The target is a DUF4156 domain protein from Campylobacter: MLLFSACSTTSIPLNPKAQGIAISDNIDKTCKLVGNVSGLDKNAGMSAVKSNSELKMNAYNDLRNKSVKFGTDVKLKIKDEKCDVIITGFFTSERKEIDCWQLDSTKVTLVSAYYVFADVYDCE

The starting binder is a nanobody: QVQLQESGGGLVQPGGSLRLSCAASGDISSFDLKGWYRQSPGKQRELVATIFSSGSTFHVYSVKGRFTISRENAKNAWYLQMNSLKPEDTGVYYCHAAKKGEDESWGQGTQVTVSS

The site is mostly made of strands. On the target, L40, Y115 and F117 offer nonpolar surface, N36 and S38 offer hydrogen bonds, and K42, D80, K82, D84, R95 and E97 supply charge, as do the helical residues D62, K66 and K69. The binder meets it with CDR1 (D32, L33), CDR2 (F52, S54, S56, F58), CDR3 (K99 to E104) and part of its framework. Numbering is sequential along each chain and follows no antibody scheme.

All structures and binding changes here are computed predictions, not observations. Each mutant carries substitutions in the binder and is compared with the parent sequence, the best design up to that point.

The predicted affinity conferred by S54D's pairing with F58R, written S54→D + F58→R, trails far behind that of the parent sequence. No reliable pose emerges. In the parent, binder S54 hydrogen-bonds to target D84, and binder F58 rests against target D80 and K82. Aspartate near D84 and arginine near K82 could each meet charge repulsion, but the two effects cannot be separated.

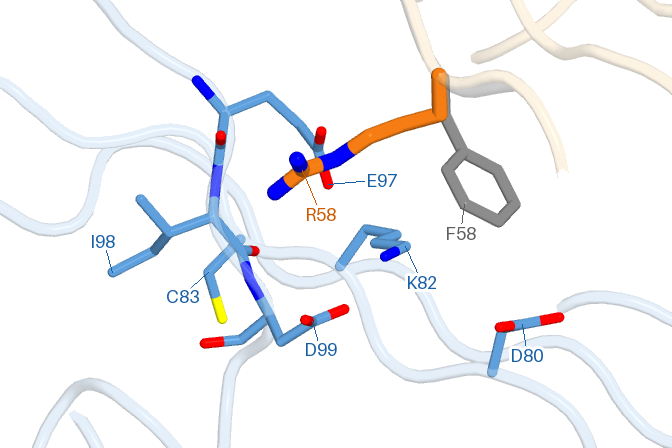
F58→R laid onto the parent's pose near target D80, K82 and E97, with the old side chain gray, the new one orange and target residues blue. The close-ups each come from a single predicted structure, whose polar contacts are dashed; some don't hold up in repeat predictions, and the text doesn't count them.

The F52→I + S53→Q mutant's computed affinity sinks far below the parent's. Binder F52 lies against target K82, E97, Y115 and F117, whereas isoleucine keeps only Y115 and picks up D84. Binder Q53 hydrogen-bonds to target K42, and binder F58 shifts from target D80 to E97. Losing the broad aromatic face is a plausible cause, though glutamine may contribute.

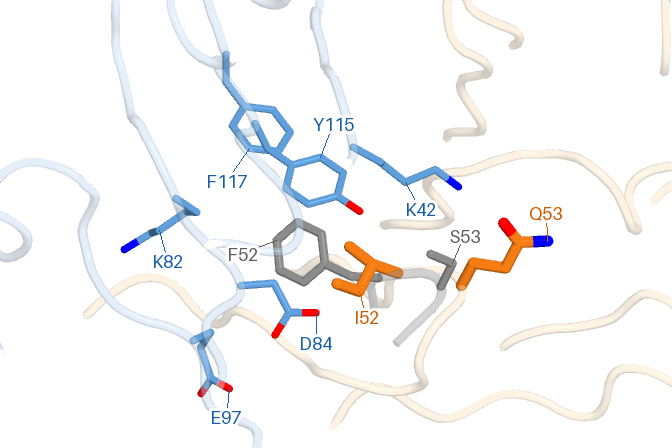
F52→I + S53→Q with target K42, K82, D84, E97, Y115 and F117.

F58→V appears detrimental to predicted binding. Valine still touches target K82 but no longer reaches D80. Binder L47 also loses target F117, and binder E102 loses its backbone hydrogen bond to target K66. This single substitution suggests that the ring's reach helps seat the whole binder.

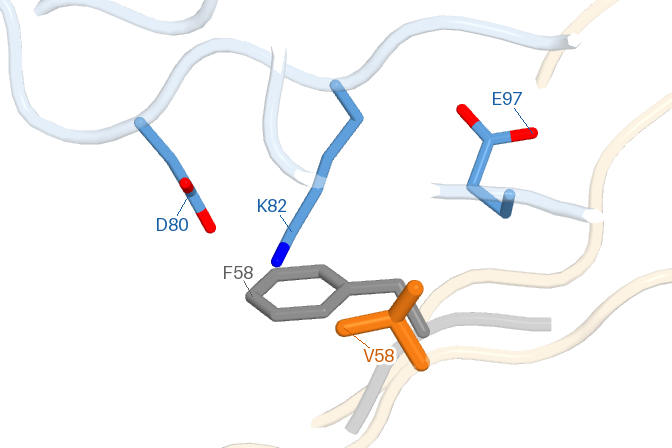
F58→V with target D80, K82 and E97.

Compared with the parent, F52→Y + S56→N produces much looser modelled binding. Binder Y52 leaves phenylalanine's partners for target D84 and A113, while binder N56 trades packing on target E97 for a hydrogen bond to D84. Binder F58 again slides from target D80 to E97, and binder E102 and E104 lose their bonds to target K66. Either the added hydroxyl or the asparagine may be displacing the binder.

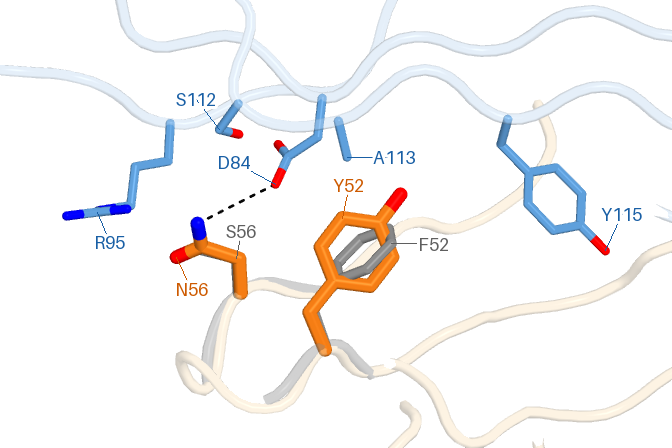
F52→Y + S56→N near target D84, A113 and Y115, with the old binder laid onto the new pose.

The E104→D mutant is predicted to be a stronger binder than the parent. Aspartate keeps the hydrogen bonds to the side chain and backbone of target S38 and the salt bridge to K66, giving up only the packing on V37 and S38. The contacts alone do not explain the gain. This mutant becomes the parent sequence.

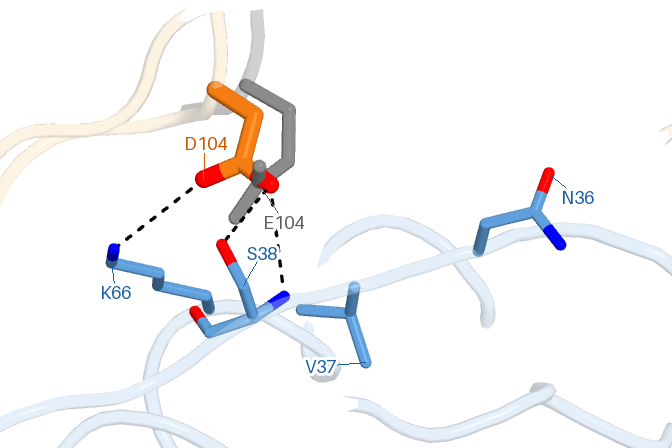
E104→D with target V37, S38 and K66.

The affinity expected from D32→R + S54→P falls far short of the parent's. The mutant cannot be placed on the target with confidence. Arginine puts a positive charge where binder D32 pairs with target K42. Proline removes the serine hydroxyl that bonds to target D84 and constrains the CDR2 backbone. Either could be responsible.

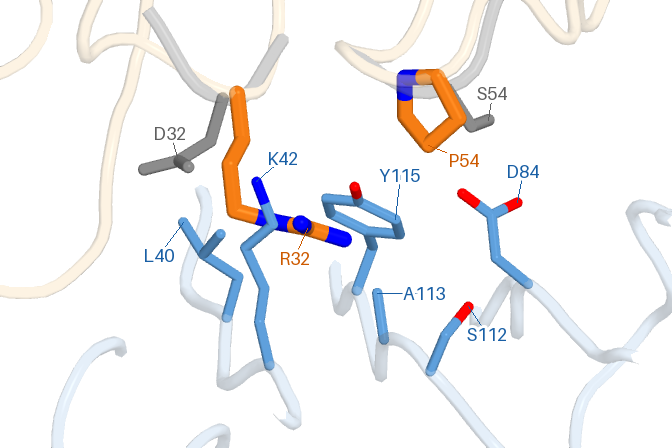
D32→R + S54→P laid onto the parent's pose near target L40, K42 and D84.

The K99→R + K100→Q mutant's predicted affinity rises above the parent's. Binder R99 keeps the backbone hydrogen bond to target K66. Binder K100 has a salt bridge to target D41 but also lies near the positive target K50. Glutamine preserves the packing on target I12 and L40, touches D62, and hydrogen-bonds to D41 and the L40 backbone, although binder S53 loses a bond to target K42. Keeping polar contacts while shedding a repulsion may explain the gain, but neither substitution is tested alone. Both are carried forward.

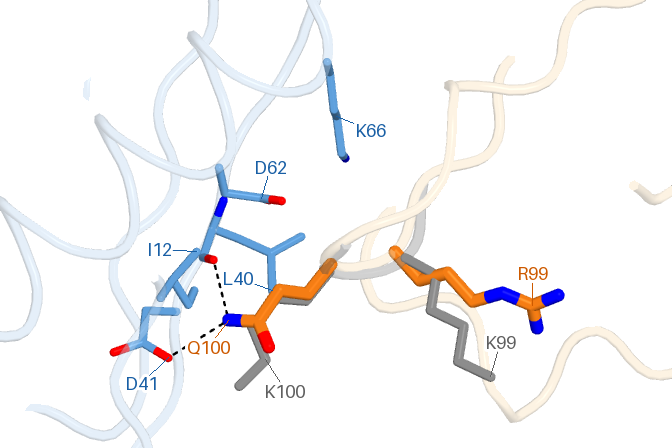
K99→R + K100→Q with target I12, L40, D41, D62 and K66.

D32→Y is predicted to harm binding. Tyrosine packs against target L40, K42 and Y115 but cannot form the salt bridge to K42. Binder F58 also loses target D80, and binder Q100 loses target D62. Extra packing seems a poor exchange for the charge pair.

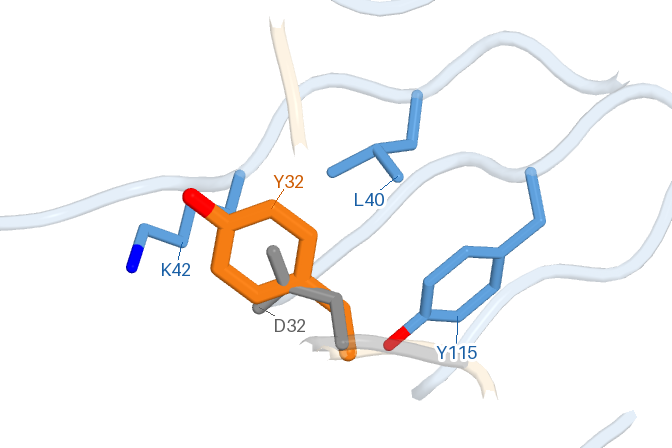
D32→Y with target L40, K42 and Y115.

F31→L + S56→L produces tighter computed binding than the parent shows. Binder position 31 has no persistent target contact with either residue. Binder S56 only grazes the target, whereas leucine lies against target R95, K96 and E97, whose long side chains offer nonpolar surface despite their charged tips. Binder F52 regains target F117, and binder S53 hydrogen-bonds to target Y115. Binder D32, R99 and Q100 each give up a contact. L56 is the more obvious contributor, though L31 could act indirectly. Both join the parent sequence.

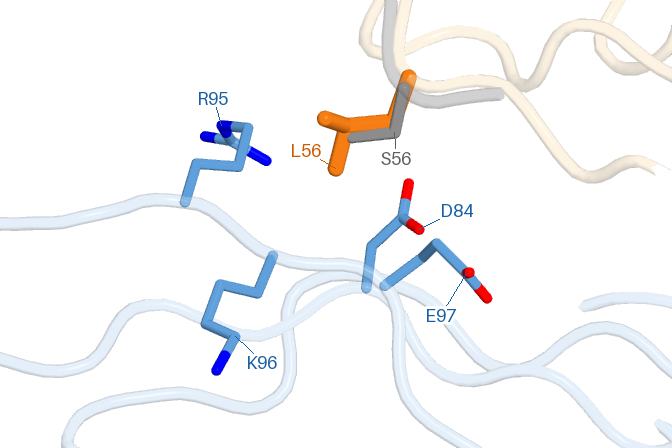
S56→L with target R95, K96 and E97.

The S54→R mutant is about level with the parent in predicted binding. Serine hydrogen-bonds to target D84 and touches R95. Arginine instead bonds to the backbones of target N43 and S112 and packs on S112, while bringing its charge near R95. Gains and costs may cancel, and the parent keeps serine.

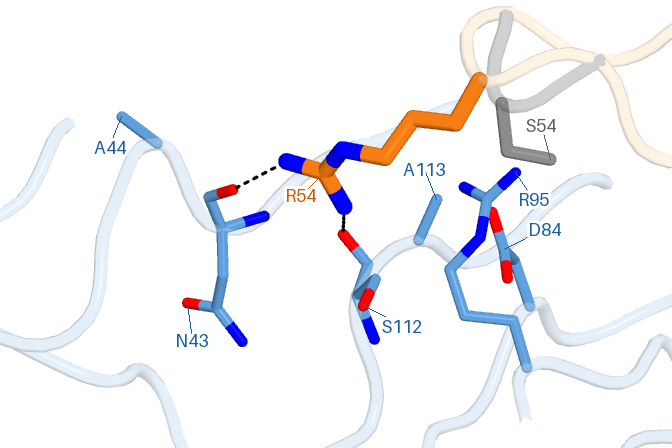
S54→R with target N43, D84, R95 and S112.

The modelled affinity conferred by L56→V + D104→Y lies far below the parent's. No dependable pose is found. Valine has less reach toward target R95, K96 and E97, and tyrosine replaces the carboxylate that engages target S38 and K66 with a bulky neutral ring. Both changes could hurt.

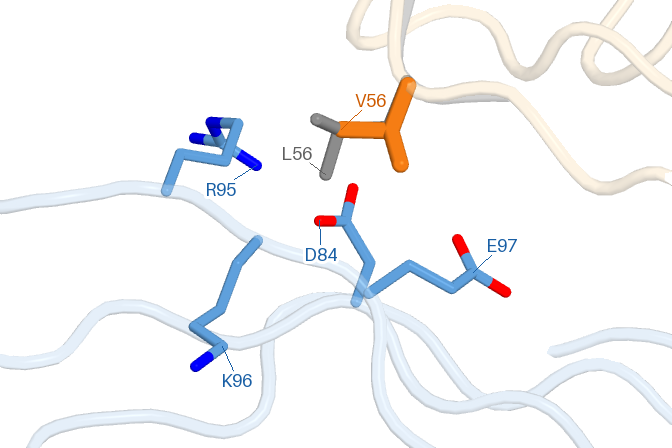
L56→V with target R95, K96 and E97.

The S54→K mutant's predicted affinity stays roughly level with the parent's. Lysine touches target R95 and drops the hydrogen bond to D84. Together with the arginine result, this suggests that the bond is dispensable. The parent is unchanged.

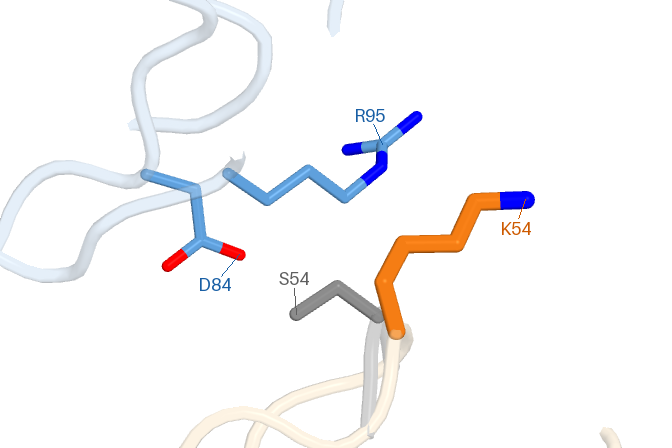
S54→K with target D84 and R95.

E102→S + D104→E appears inconsequential for computed binding. Binder position 102 bonds to target K66 through its backbone, which serine does equally well. Binder E104 retains the bonds to target S38 and K66 and restores packing on V37 and S38. Nearby, binder R99 regains target K66, while binder S53 exchanges its backbone bond to target Y115 for a bond to K42. Neither substitution is kept.

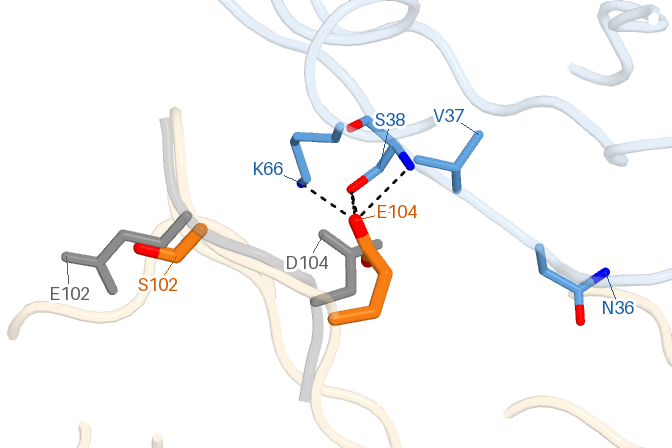
E102→S + D104→E with target V37, S38 and K66.

Relative to the parent, D32→R + S53→R is expected to bind far more loosely. Its pose is unresolved. The mutant removes the acid paired with target K42 and the serine hydroxyl beside target Y115, placing two large positive side chains near that lysine. Repulsion and crowding are both plausible, and neither arginine can be singled out.

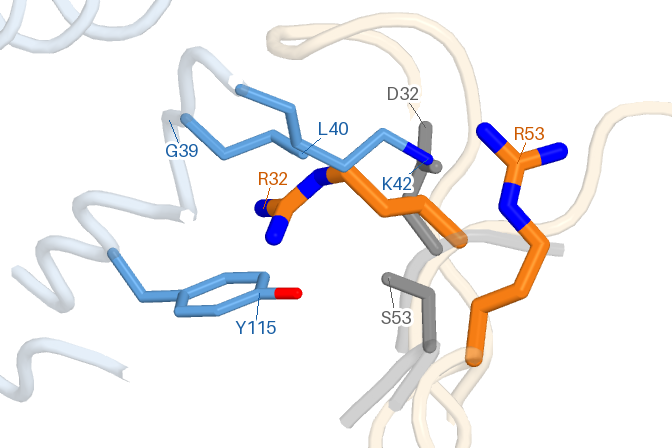
D32→R + S53→R laid onto the parent's pose near target L40, K42 and Y115.

The D104→L mutant is predicted to be a far weaker binder than the parent. Leucine makes no lasting target contact, so the bonds to target S38 and K66 disappear. Binder E102 loses target K66 and binder S53 loses target Y115, and new contacts from binder S53, L56 and R99 do not compensate. Leucine resembles aspartate in shape, which points to the carboxylate as the important feature.

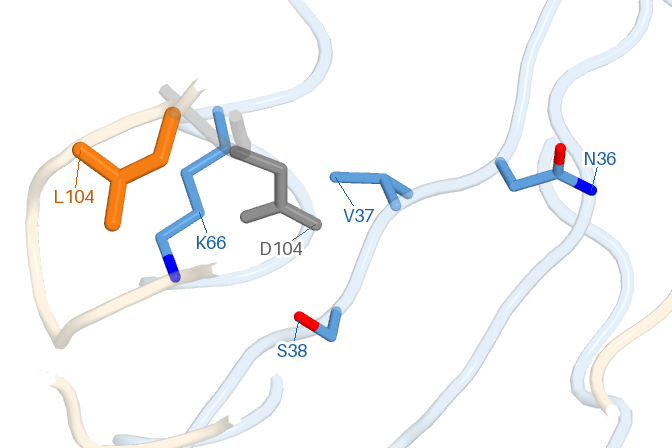
D104→L with target V37, S38 and K66.

The predicted affinity conferred by L33→I + D104→E roughly equals the parent's. Binder I33 packs on target Y115 and F117 as leucine does, and binder E104 again engages target S38 and K66. Binder S53 swaps target Y115 for K42, binder R45 loses its backbone bond to target N36, and binder D32 and L56 gain some packing. The parent stays, though glutamate's second even result suggests that aspartate's earlier advantage depends on context.

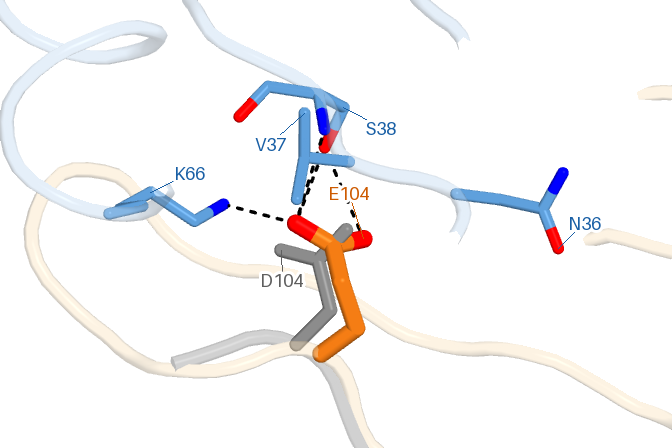
D104→E with target V37, S38 and K66.

The best design overall carries F31→L + S56→L + K99→R + K100→Q + E104→D. It is predicted to bind far better than the starting nanobody, with a confidently modelled interface.

Its sequence is: QVQLQESGGGLVQPGGSLRLSCAASGDISSLDLKGWYRQSPGKQRELVATIFSSGLTFHVYSVKGRFTISRENAKNAWYLQMNSLKPEDTGVYYCHAARQGEDDSWGQGTQVTVSS

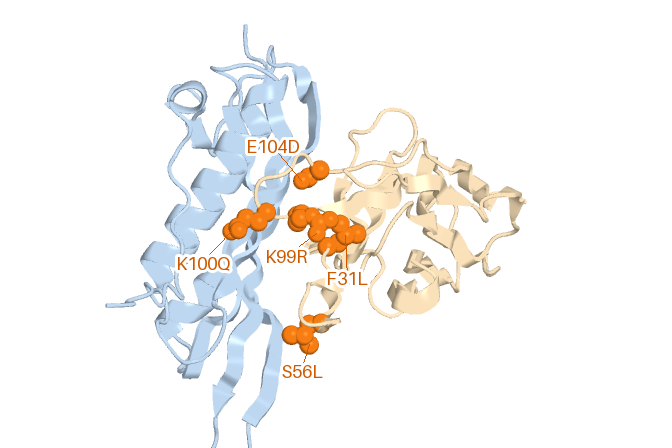
The final complex, with the target pale blue, the binder pale orange and side chains that differ from the start shown as orange spheres.

For this target, the predictions favor two acidic anchors on the binder: aspartate or glutamate at 104, facing target S38 and K66, and aspartate at 32, facing target K42. They also favor phenylalanine at binder 58, spanning target D80 and K82. With less certainty, because these positions change only alongside others, they favor phenylalanine at 52 against target Y115 and F117, leucine at 56 along target R95 to E97, and neutral, hydrogen-bonding glutamine at 100 beside target L40 and D41.

Leucine or isoleucine suits binder position 33, position 54 accepts serine, arginine or lysine, and position 102 contributes through its backbone. The framework contacts of binder Y37, R45 and W106 with target N36 are present in the final design but untested.

The predictions argue against replacing either acid with a hydrophobic or aromatic residue, and against shrinking F58. Arginine at binder 32, 53 or 58, aspartate or proline at 54, and replacements for F52 also warrant caution, although each fares badly only as part of a double mutant.